# Mutating a minibinder against a YncE family protein

The target is a YncE family protein from an Acidobacteriota bacterium.

Target sequence: MTGIESPHGIALDVNARLAFVAGEDNSKLAVVDLTNMRVLATYPVGKDPDVLSLDPGLKRLYVSAESGNVTIFRENGKTLVTESAFSKPHAHTVCVDPETHLVYFPLQDIDGHPVLRIMAPSGND

Starting binder: GSLEDEGGFVLEEEIDASEDSELRDAFLLAIEETSDANASPAKKQEIIENFVRFVRRYRRARAQ

All structures and outcomes here are computed predictions, not measurements.

## 1. L11→M + E14→Q + S18→W

With L11→M + E14→Q + S18→W, interaction with the target is predicted to be disfavoured. On the binder's strand, M11 still packs against target R117 and M119, while Q14 trades a salt bridge with R117 for a hydrogen bond. Loop residue W18 loses serine's hydrogen bond to target H113. In the binder's second helix, K44 and Q45 lose hydrogen bonds to the target backbone, a possible cost that no single mutation can be blamed for. The starting design remains the running best.

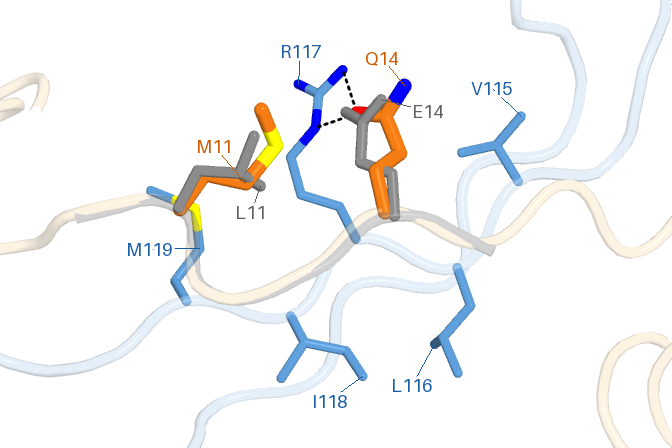
E14→Q and L11→M beside target V115 to M119, with old side chains gray, new ones orange and target residues blue. Here and below, any dashes link polar atoms that lie close in one sampled model; some don't hold up in repeat predictions, and the text doesn't count them.

## 2. F9→W

In the F9→W mutant, the modelled bond with the target is about as strong as in the running best. This strand position sits among target Y62, I72, M119, A120 and P121. Tryptophan keeps those contacts and exchanges F86 for V103, so the pocket appears to accept a larger ring without rewarding it. F9 stays.

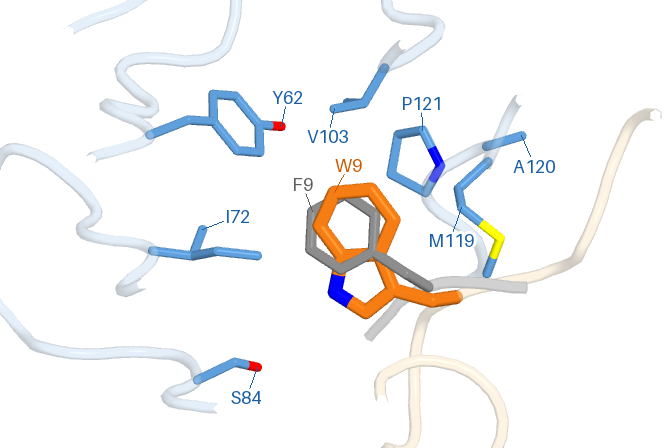
F9→W with target Y62, I72, V103, M119 and P121.

## 3. L11→M + E13→K + I48→M

L11→M + E13→K + I48→M is predicted to bind the target more loosely. All three positions keep their partners: M11 lies against target R117 and M119, K13 pairs through its backbone with I118, and helix residue M48 covers V51 and C95. The loss may lie elsewhere, since binder Q45 again gives up its hydrogen bonds to the backbone of target I10 and L52. The mutant is dropped.

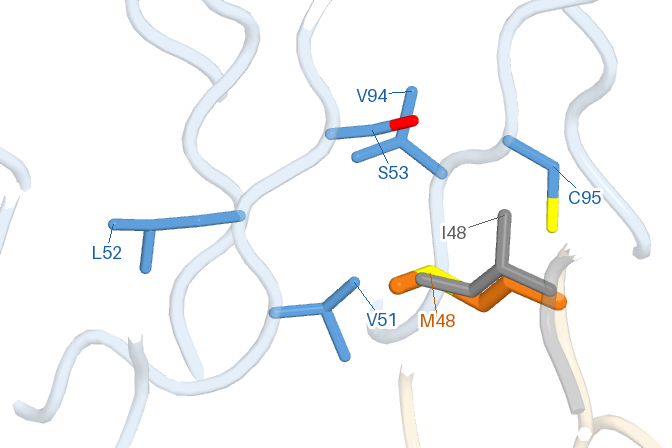
I48→M with target V51, L52 and C95.

## 4. F9→K + I31→N + R59→F

The way I see it, F9→K + I31→N + R59→F is a predicted loss for binding. K9 leaves target I72 and F86 and brings a positive charge near target R60, a plausible penalty. In the first helix, N31 adds hydrogen bonds to target T93 and the P106 backbone, while F59 in the second touches I118 as arginine did. The new bonds do not rescue the combination, and nothing carries forward.

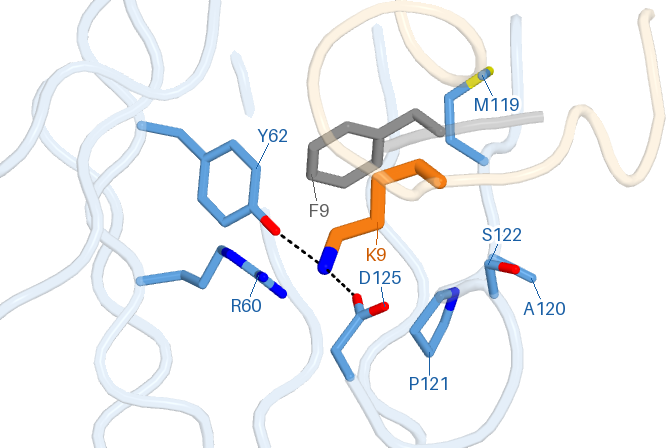
F9→K with target R60, Y62, M119 and P121.

## 5. E14→K + I15→N + F51→Y

All told, the E14→K + I15→N + F51→Y mutant is expected to bind far more weakly. It has no reliable pose, so only the old contacts offer clues. Binder E14 forms a salt bridge with target R117, which lysine could repel. Binder I15 and F51 both pack against target L116, where more polar groups may be costly to bury. The running best is unchanged.

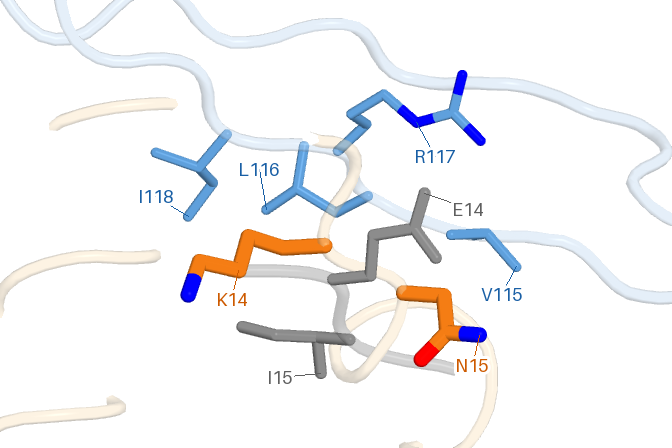
E14→K and I15→N, laid onto the earlier design's pose, beside target V115 to I118.

## 6. D5→L + I48→F + R56→E

With D5→L + I48→F + R56→E, the modelled interaction is disfavoured. Loop residue L5 gains contact with target M119, and F48 adds T93 to its neighbours V51 and C95. However, E56 replaces salt bridges to target D97 and E99 with a hydrogen bond to Y104, leaving an acid near acids. Binder K44 and Q45 also lose bonds to the target backbone. Either change could outweigh the extra packing, and the mutant is set aside.

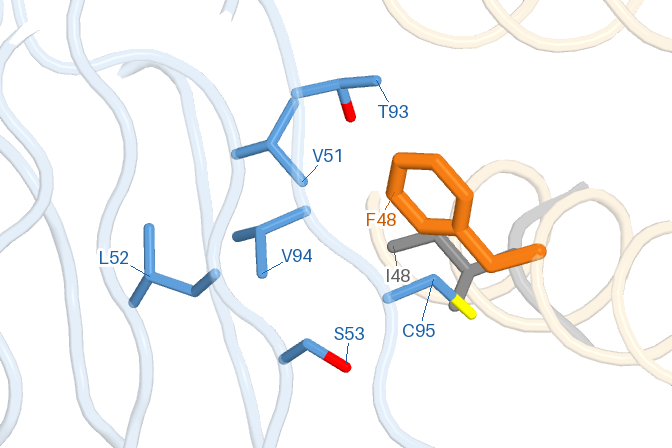
I48→F with target V51, T93 and C95.

## 7. S18→E + V52→G + R56→Y

In the S18→E + V52→G + R56→Y mutant, predicted binding is about as strong as in the running best. E18 loses the hydrogen bond to target H113, G52 gives up most of valine's packing on D97 and Y104, and Y56 rests against T100 without arginine's salt bridges. The contacts do not explain this tolerance, but those bridges seem dispensable here. None of the three is kept.

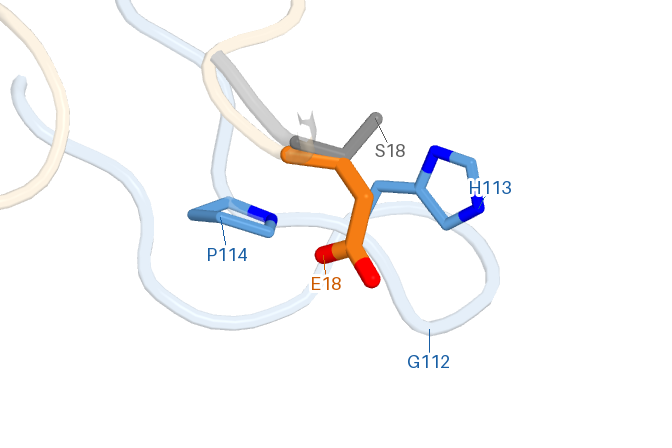
S18→E with target H113 and P114.

## 8. F9→L

F9→L is predicted to bind much like the running best. Binder L9 keeps target Y62, I72 and M119 and reaches F105, while leaving F86, A120 and P121. Hydrophobic bulk apparently suffices without an aromatic ring. F9 stays.

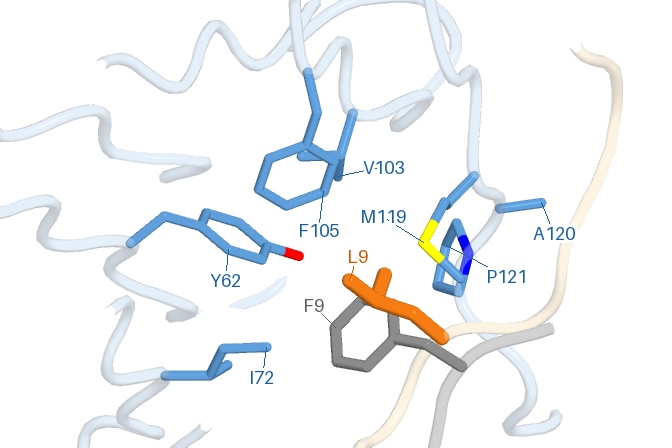
F9→L with target Y62, I72, F105 and M119.

## 9. I31→V

As I read it, I31→V is a predicted gain for binding. Valine, one carbon smaller, packs from the first helix against the same target residues, P106 and Q108, while binder F9 loses its contact with A120. The helix may seat more comfortably, but the contacts do not explain the gain. This mutant becomes the running best.

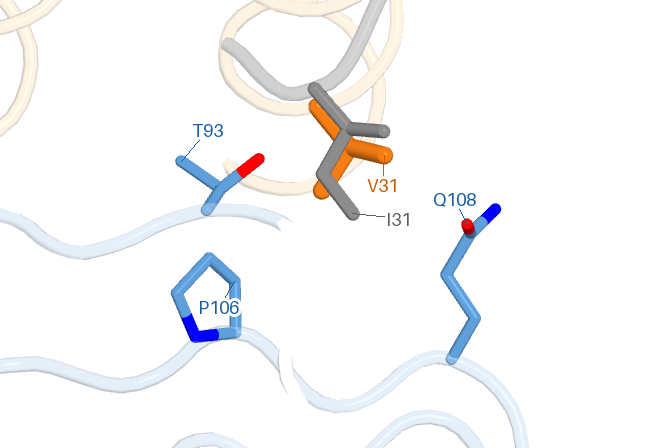
I31→V with target T93, P106 and Q108.

## 10. G7→H

All told, G7→H is expected to bind about the same. In the binder's opening loop, glycine only grazes target S84, whereas histidine hydrogen-bonds to it and lies against F86. Ordering a flexible loop may cost what these contacts earn. G7 stays.

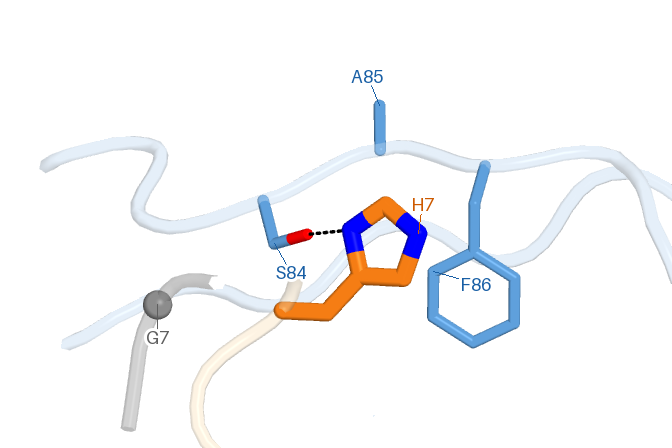
G7→H with target S84, A85 and F86.

## 11. F9→Y

Under F9→Y, the predicted interaction is essentially unaffected. Binder Y9 hydrogen-bonds to target Y62 and keeps I72 and P121, exchanging R60 and M119 for F86 and A120. The new bond may only repay the cost of taking the hydroxyl out of water. The running best keeps F9.

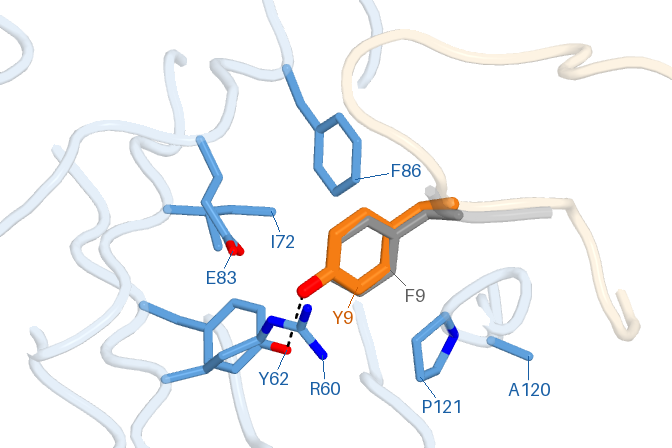
F9→Y with target R60, Y62, I72, F86 and P121.

## 12. L3→N + S18→Q + P41→L

In the L3→N + S18→Q + P41→L mutant, the modelled bond is weaker than in the running best. In the binder's loops, N3 loses leucine's contact with target R117, and Q18 touches H113 without serine's hydrogen bond. L41 shifts the second helix's packing from target P7 to H8, and binder Q45 loses its bond to the L52 backbone. Replacing the rigid proline may unsettle this helix, though that is not tested alone. The mutant is dropped.

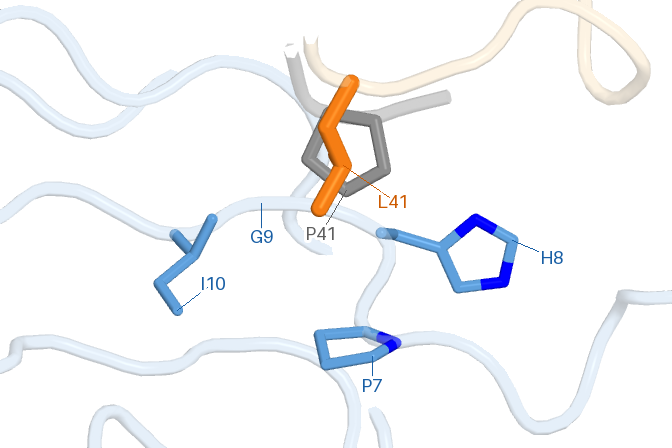
P41→L with target P7, H8, G9 and I10.

## 13. E14→A

E14→A is predicted to bind much like the running best. Binder A14 loses the salt bridge to target R117 and only brushes V115 to R117. An exposed salt bridge competes with water and may be worth little, so its loss alone probably does not explain mutants 1 and 5. E14 stays.

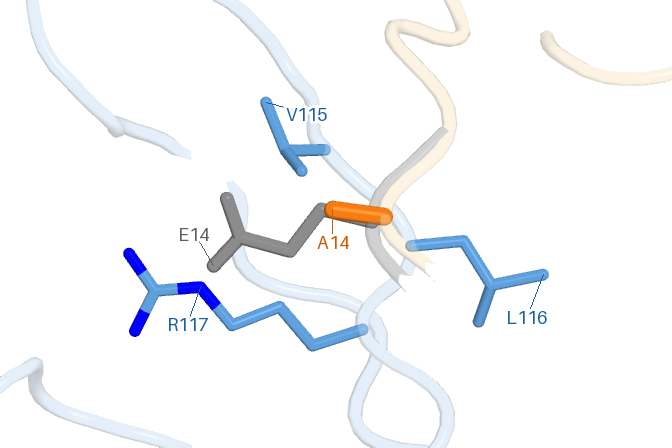
E14→A with target V115, L116 and R117.

## 14. V10→L

The way I see it, V10→L is a non-event for predicted binding. The binder's side chain moves from target A120 to S122, but the backbone hydrogen bond with A120 persists, and that pairing is probably what counts. V10 stays.

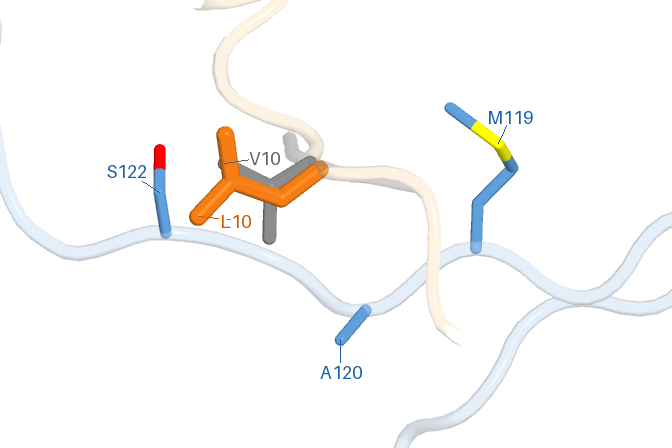
V10→L with target M119, A120 and S122.

## 15. F9→H + E13→D + I15→N

All told, the F9→H + E13→D + I15→N mutant is expected to bind far more weakly, and no dependable pose emerges. Histidine is more polar than the residues tolerated at binder position 9. Aspartate and asparagine are poor strand formers, and they replace residues that pair with target I118 and L116. I15→N, shared with mutant 5, is a suspect but is not isolated. The running best stands.

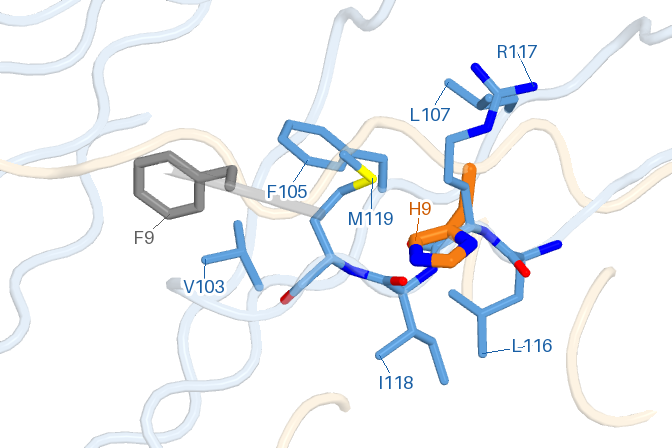
F9→H, laid onto the earlier design's pose, with target V103, F105, L107 and L116 to M119.

## 16. E4→L + F9→Y + L28→F

With E4→L + F9→Y + L28→F, interaction is predicted to be favoured. Binder positions 4 and 28 previously make no steady contact. Now L4 grazes target M119, and F28 in the first helix packs against P114. Y9 again hydrogen-bonds to target Y62. Since F9→Y alone is neutral, the gain probably needs one or both of the other mutations. All three carry forward.

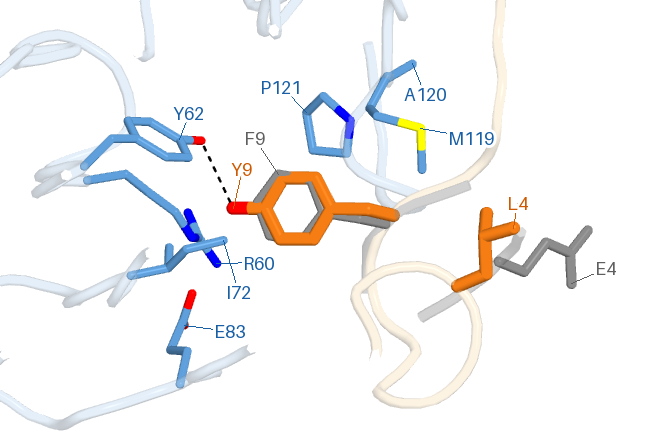
F9→Y and E4→L with target Y62, I72, M119 and P121.

## The final design

The best design overall is mutant 16, which carries E4→L + F9→Y + L28→F + I31→V. It has a confidently modelled interface and is predicted to bind better than the start.

Final binder: GSLLDEGGYVLEEEIDASEDSELRDAFFLAVEETSDANASPAKKQEIIENFVRFVRRYRRARAQ

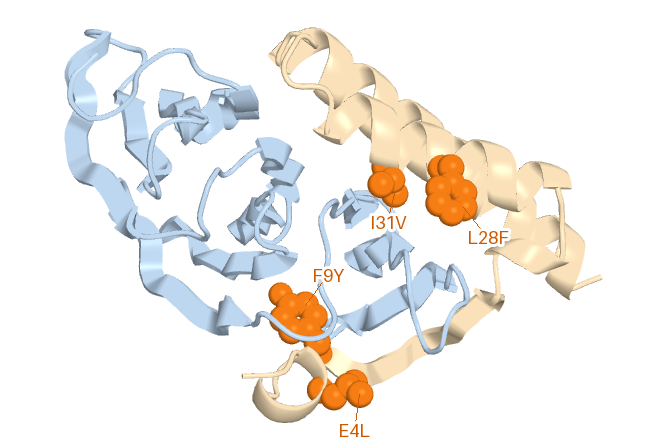
The final complex, with the target pale blue, the binder pale orange and side chains that differ from the start as orange spheres.

## What this target wants

The predictions favour a binder strand, through positions 10 to 15, that pairs with the backbone of target A120, I118 and L116. Position 9 suits a hydrophobic or aromatic side chain against target Y62 and I72, with F, W, L and Y performing alike.

The helices supply a hydrophobic face. Binder F27, I48, F51 and V55 cover target V51, C95, Y104, P106 and L116. Valine beats isoleucine at 31, and F28 against target P114 may help. Binder K44 and Q45 provide polar anchors to target D50 and the backbone of H8, I10 and L52. Every mutant seen to lose a Q45 bond is predicted to bind worse.

The salt bridges from binder E14 and R56 appear less important. The models argue against asparagine at 15, lysine at 9 and acid at 56, although each appears only alongside other mutations. Extra contacts alone are no guarantee of better predicted binding.